User: The target is a colicin D immunity protein domain-containing protein from Synergistes jonesii.

Target sequence: MEEVIETKAGIQFKEMCEKLVAGELSAKDFAHQYLDLWDGEYDQISEWEYNTYLDDLIMSVSLYEPDPNVYEAEKEDGLLNDDALLADVKKYLEVYREAKNKSDFISHAQNGLFQ

Starting nanobody, numbered sequentially along the chain: DVQLVESGGGLVQAGGSLRLSCAASGFTPDYSFWYWGRQAPGKGREWVSGIFSKKNITAYASSVKGRFTISRDNAKNTLYLQMNNLKPEDTALYYCVKIDIDLDDEEPDFDSRRYWGQGTQVTVSS

Predicted complex (target, then binder):
Amino acid sequence: MEEVIETKAGIQFKEMCEKLVAGELSAKDFAHQYLDLWDGEYDQISEWEYNTYLDDLIMSVSLYEPDPNVYEAEKEDGLLNDDALLADVKKYLEVYREAKNKSDFISHAQNGLFQ
Amino acid sequence: DVQLVESGGGLVQAGGSLRLSCAASGFTPDYSFWYWGRQAPGKGREWVSGIFSKKNITAYASSVKGRFTISRDNAKNTLYLQMNNLKPEDTALYYCVKIDIDLDDEEPDFDSRRYWGQGTQVTVSS
């Protein structure tokens, strides 16, 4: 079982996902910025962050097709349009938050003397 | 123009191994993403494994983790999939996809070109 460790790079990924969900980034800009950050910072994230949601997220970004004409022509190939990418990111953020909240609850129960 | 040709498929008994290759011809930029997909008869396409960025970061579908290994040889412009401990449910047409990403500094937009192979058949007998 991997230790829960939030890293500076992992928080950057999380904040980018939050901006997409909040409507502060388009799906296309999110995908570009995600790939940029991934290429530069992937070795700075923890195993917990990677295995919890970031490996699934890179898969979804690899399936993302921003051109609606290409998407419609090839949608049976398993590609994602803007809405499908957003839906995946919402799901992955929920998985991350549930995992983090569970870890925080256990930690607070074990260390309740200081809360 | 990029063309992708898969090879290495065939008939194998359950528990066996195969190594698939996907050779690209034509120009290949440094920033390419490659993945393998598969399609069983009468079913939709399934993403299997990808290798991303010039640092060869890999990801796997949960159904193949620990059994399949993706790799690439940049000098040969070739993607590989080593498949071990094969099961009848792995029977499918396996195809490669190459995505050339333009990360131009002047353009913040995601811009990609996606190339598809025609596939190589893998059949796993029980």

Expert: All structures and binding outcomes here are computed rather than measured, with designs ranked by how a model rates their interface.

User: What does I to V at position 57 of the binder do?

Expert: The ranking is essentially unchanged, so the starting design remains the template. In CDR2, isoleucine lies against target W38 and Y42. Valine keeps both and adds target Y50, suggesting that this aromatic patch accepts either branched hydrophobic side chain.

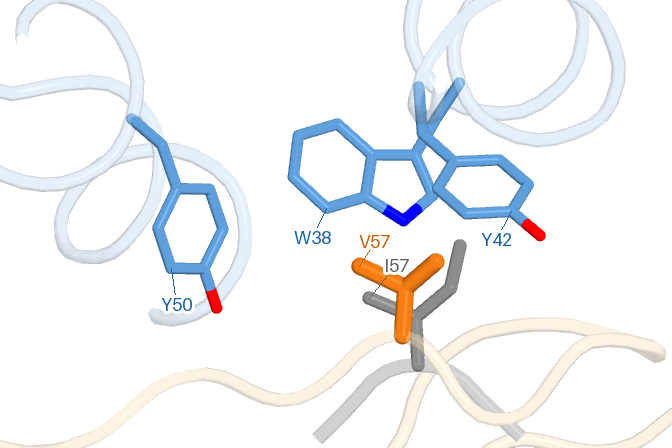
I to V at position 57, with the old side chain gray, the new one orange, and target W38, Y42 and Y50 blue. Throughout, dashed lines are the polar contacts of just the one model drawn; the discussion ignores those that don't recur across predictions.

User: And K to T at position 55?

Expert: The modelled interface deteriorates sharply, and the change is dropped. This CDR2 lysine rests on target Y42 and hydrogen-bonds to the backbone of target D39. Threonine may be too short to do both, though the variant has no reliable pose to inspect.

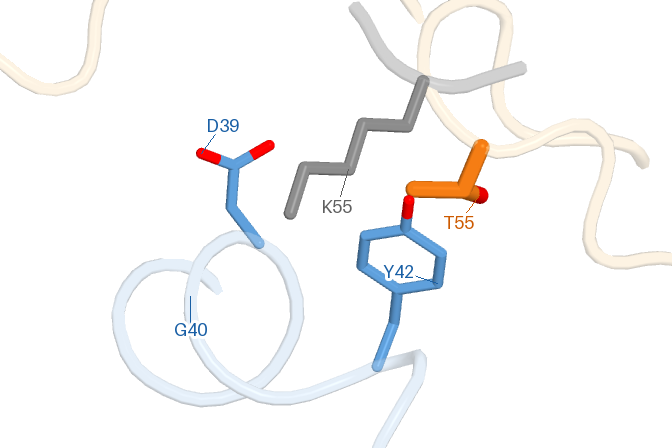
K to T at position 55, beside target D39, G40 and Y42.

User: What about F to E at position 33?

Expert: This is predicted to destabilize the complex greatly, so phenylalanine stays. Its CDR1 ring contacts target L35, whereas with glutamate the binder cannot be placed confidently. Putting a charge against a leucine is probably costly.

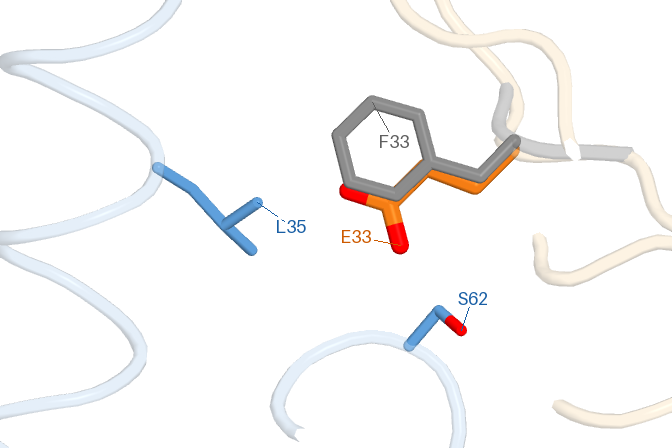
F to E at position 33, overlaid on the template's pose near target L35 and S62.

User: How does F to A at position 52 fare?

Expert: It ranks far lower and is discarded. The CDR2 phenylalanine covers target I58 and S62. Alanine leaves the binding mode uncertain, plausibly because a methyl group cannot fill the space the ring occupies.

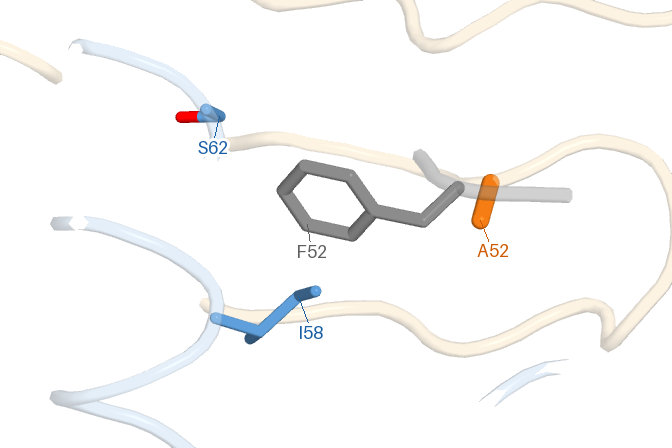
F to A at position 52, superimposed on the template's pose by target I58 and S62.

User: What happens with Y to I at position 35?

Expert: The modelled interface improves, and this variant becomes the template. The CDR1 tyrosine sits against target L63, while isoleucine only grazes target S62, and binder F52 loses its own contact with that serine. These contacts do not explain the gain.

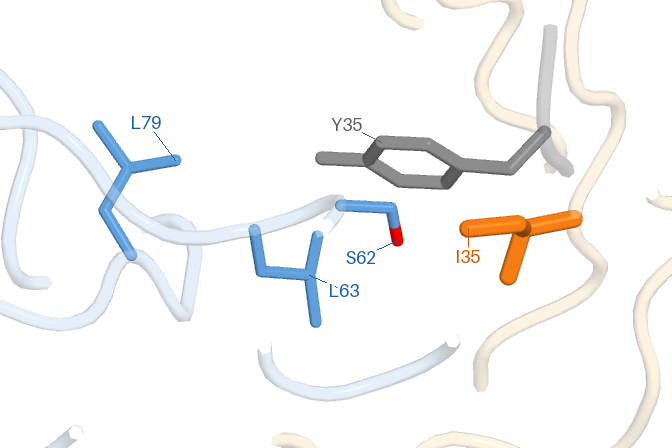
Y to I at position 35, with target S62, L63 and L79.

User: And G to T at position 50?

Expert: The predicted effect is strongly negative, so glycine is retained. This CDR2 residue just brushes target M59, and with threonine no dependable pose emerges. There may be no room here for a branched side chain.

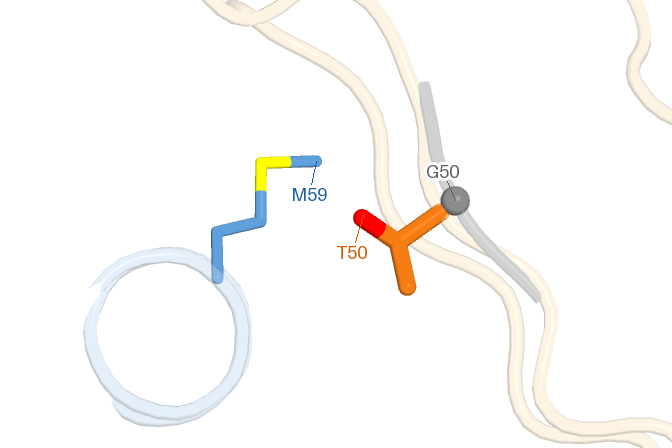
G to T at position 50, laid over the template's pose next to target M59.

User: What does L to M at position 103 do?

Expert: It is computed to be neutral, and the template keeps leucine. The contact made by this CDR3 residue shifts from target L35 to target D39, so flexible methionine appears to trade one contact for another of similar worth.

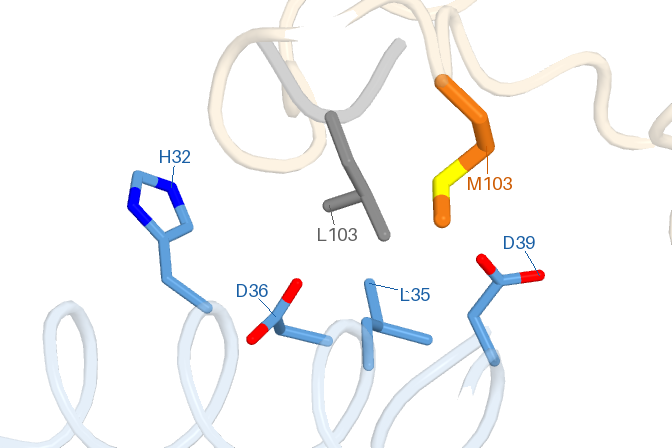
L to M at position 103, among target H32, L35, D36 and D39.

User: How about R to W at position 114?

Expert: That is computed to be highly unfavorable and is not kept. The CDR3 arginine forms a salt bridge with target E65, hydrogen-bonds to the backbone of target Y64 and leans on target L79. Tryptophan gives no trustworthy pose, perhaps because its bulky rings cannot fit while making a comparable polar contact.

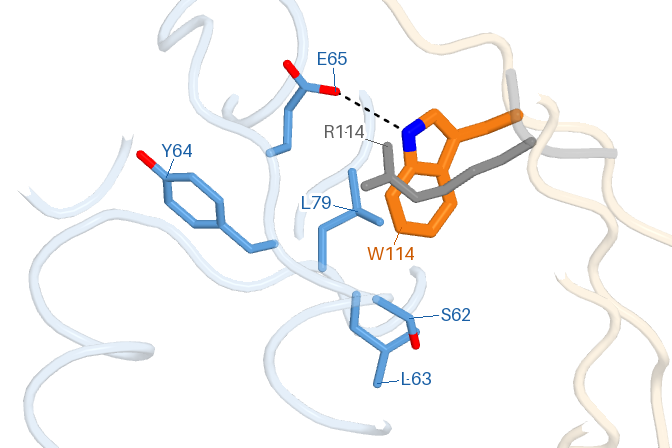
R to W at position 114, with target S62, L63, Y64, E65 and L79.

User: And I to F at position 35?

Expert: The variant ranks much lower, so isoleucine stays. Its light touch on target S62 gives way to an uncertain placement of the whole binder. Ring size alone is a doubtful explanation, since the starting design accommodates tyrosine here.

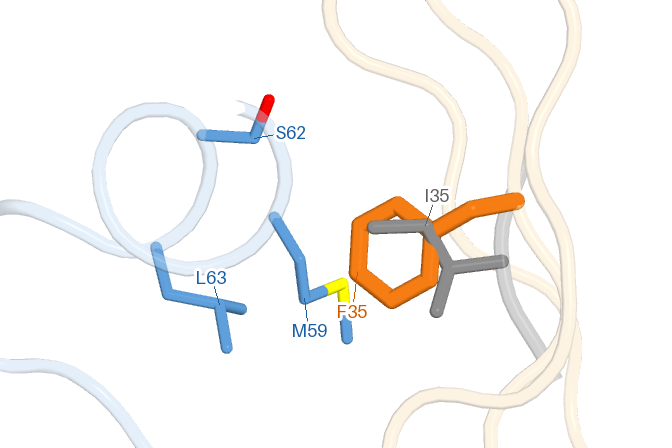
I to F at position 35, near target M59, S62 and L63.

User: What does K to T at position 55 do on this template?

Expert: It is predicted to destabilize the complex and is again set aside. Here lysine contacts target Y42 and forms a salt bridge with target D43, while threonine keeps only the tyrosine contact. Binder K54 gains a salt bridge to target D39, but binder F52 and S53 lose contact with target M59 and Y42, respectively. Both results suggest that a long, positive side chain suits this acidic stretch.

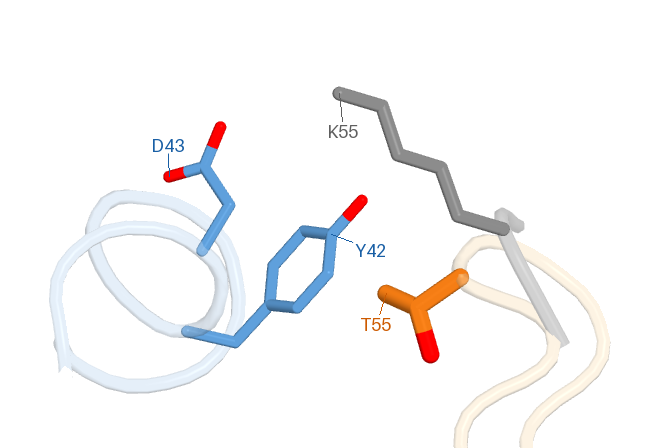
K to T at position 55, alongside target Y42 and D43.

User: What about S to P at position 112?

Expert: The predicted effect is positive, and P112 joins I35 in the template. Serine has no persistent target contact, and proline only skims target Y64. With so little direct contact, the benefit may come from proline stiffening CDR3 in a suitable shape.

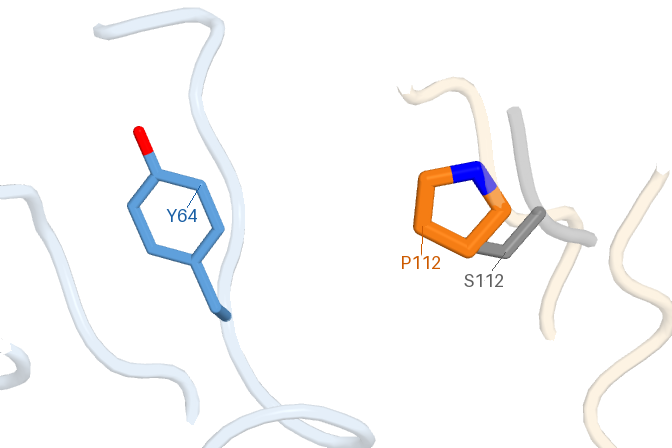
S to P at position 112, close to target Y64.

User: How does D to Y at position 109 fare?

Expert: It ranks about level, leaving the template as it is. The CDR3 aspartate lies against target K28 in a salt bridge. Tyrosine instead hydrogen-bonds through its backbone to target H32, and binder A59 loses contact with target D55. The charge pair seems replaceable.

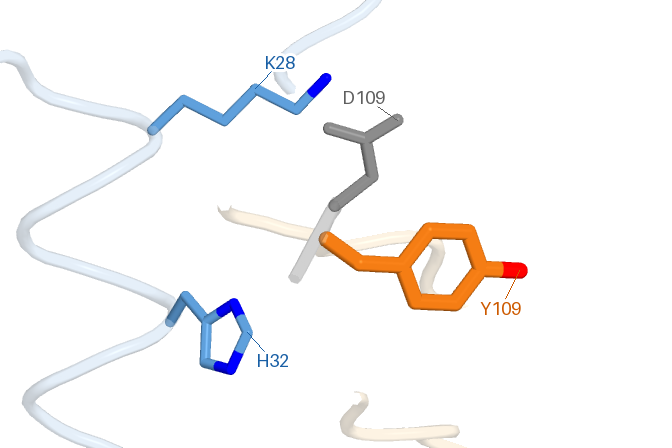
D to Y at position 109, with target K28 and H32.

User: And S to V at position 53?

Expert: The modelled interface deteriorates, so serine remains. It sits against target Y42, whereas valine finds no lasting partner. Its CDR2 neighbor F52 loses a backbone hydrogen bond to target W38 and its contacts with target I58 and M59. New links from binder Y31, K54 and A59 to target L35, D39 and M59, respectively, apparently do not compensate. Branched valine may push the loop out of position.

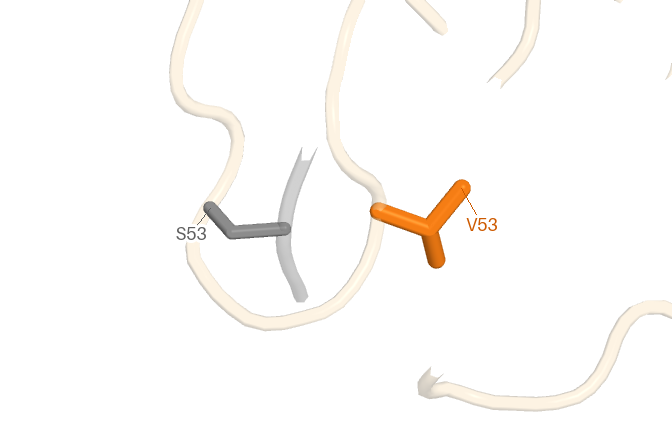
S to V at position 53, with the old binder laid onto the new pose and no target residue near enough to draw.

User: What happens with P to N at position 108?

Expert: The predicted effect is negligible, and proline is kept. This CDR3 proline hydrogen-bonds through its backbone to target H32, while asparagine rests on that histidine and bonds to both it and target D29. Binder F110 replaces binder D109 in packing against target K28, and binder L103 loses target D36. The added hydrogen bonding brings no net gain.

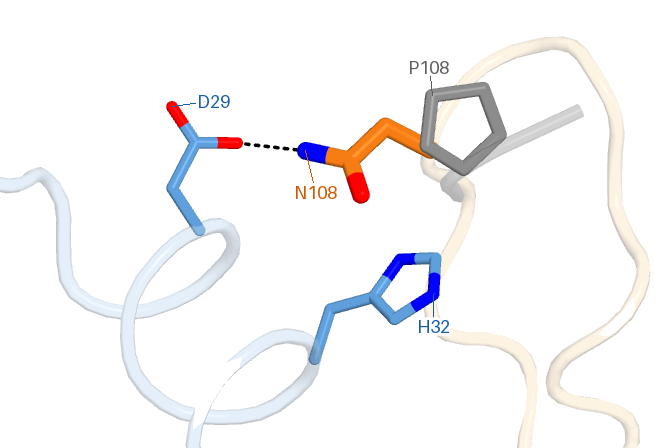
P to N at position 108, beside target D29 and H32.

User: What about I to Y at position 35 on this template?

Expert: The ranking hardly moves, so the template retains isoleucine, which now contacts target M59. Tyrosine meets target L63 instead. Binder F110 and P112 gain contacts with target V61 and P66, respectively, while binder F52 loses its hold on target W38 and M59. Isoleucine's earlier advantage therefore seems to depend on context, as this template also carries P112.

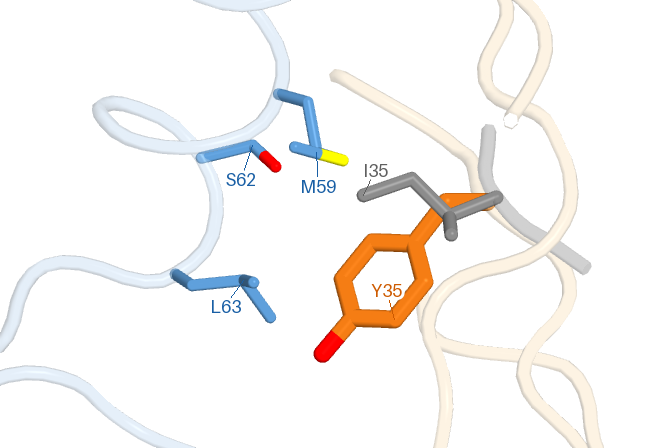
I to Y at position 35, with target M59, S62 and L63.

User: And P to E at position 108?

Expert: This is computed to be neutral and is not adopted. The backbone hydrogen bond to target H32 disappears, and glutamate makes no consistent target contact, which suggests that the bond contributes little.

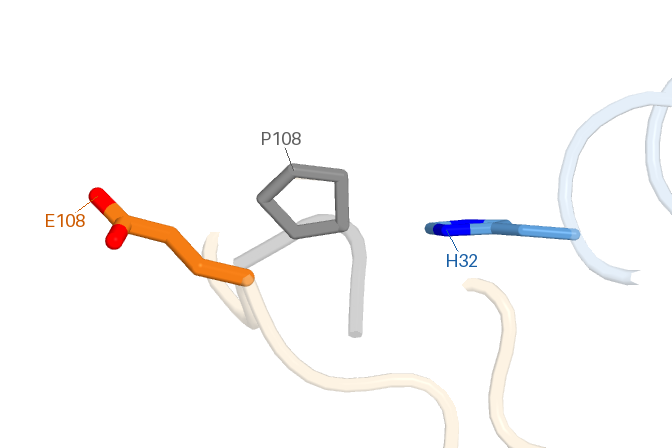
P to E at position 108, near target H32.

User: How about P to H at position 108?

Expert: The modelled interface holds steady, and the template is unchanged. Histidine makes only glancing contact with target H32 in place of proline's backbone bond. With such different residues ranking alike, the position appears permissive.

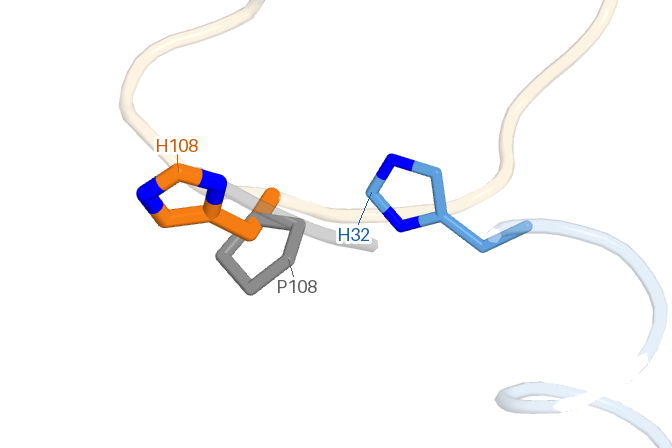
P to H at position 108, next to target H32.

User: What does R to H at position 114 do?

Expert: It is predicted to stabilize the complex and is carried forward. On this template, arginine hydrogen-bonds to the backbones of target S62 and Y64, contacts target L63 and L79, and pairs with target E65. Histidine keeps the S62 bond and both leucines but gives up the rest.

Elsewhere, binder R45 gains a hydrogen bond to the backbone of target D77, binder P112 meets target P66, and binder F110 takes over from D109 in packing against target K28. Binder K55 loses its salt bridge to target D43. A compact polar ring may let CDR3 settle better than either arginine or bulky tryptophan does.

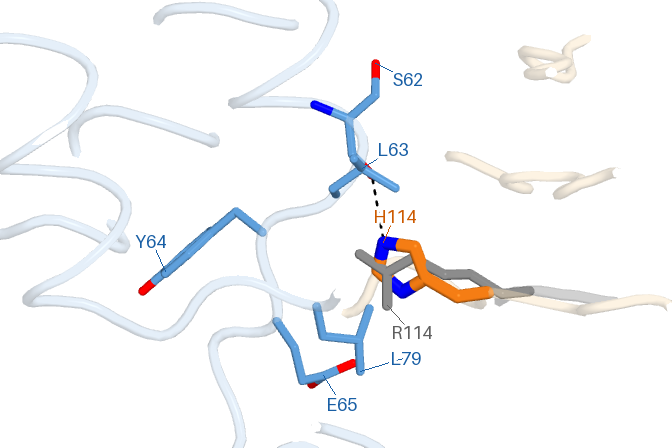
R to H at position 114, among target S62, L63, Y64, E65 and L79.

User: Which design ranks highest overall?

Expert: It combines Y to I at position 35, S to P at position 112 and R to H at position 114. It ranks far higher than the start, and its interface is predicted with moderate confidence.

Its sequence is: DVQLVESGGGLVQAGGSLRLSCAASGFTPDYSFWIWGRQAPGKGREWVSGIFSKKNITAYASSVKGRFTISRDNAKNTLYLQMNNLKPEDTALYYCVKIDIDLDDEEPDFDPRHYWGQGTQVTVSS

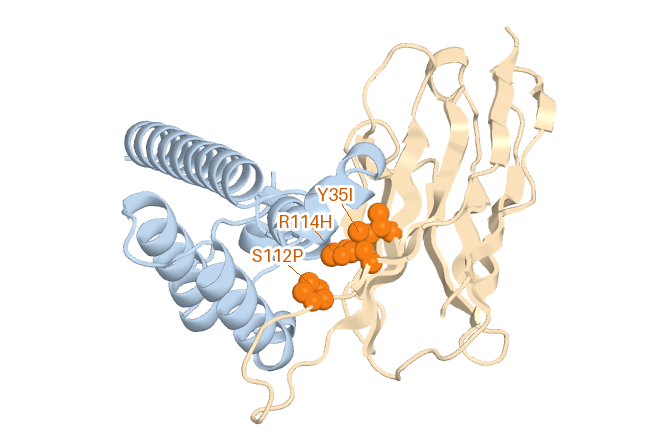
The whole final complex, with the target pale blue, the binder pale orange and the side chains that differ from the start as orange spheres.

User: What does this target want from a binder?

Expert: The predictions favor hydrophobic cover for its helices, particularly binder F33 against target L35 and I58, and binder F52 against target W38, I58 and M59. Binder F110 spreads across the patch around target H32 and Y64, while framework W47 and W116 meet target M59 and L79, respectively, though no variant tests those binder residues.

In CDR2, they favor glycine at 50, serine at 53, a long, positive lysine at 55, and either isoleucine or valine at 57. In CDR3, they favor proline at 112 and histidine at 114, where fit and a hydrogen bond to the target backbone seem to matter more than a salt bridge. Isoleucine suits binder position 35, although tyrosine matches it once P112 is present. Binder positions 103, 108 and 109 tolerate the replacements tried.

The predictions argue against glutamate at binder position 33, alanine at 52, phenylalanine at 35 and tryptophan at 114, and against branching close to the backbone with threonine at 50 or 55 or valine at 53.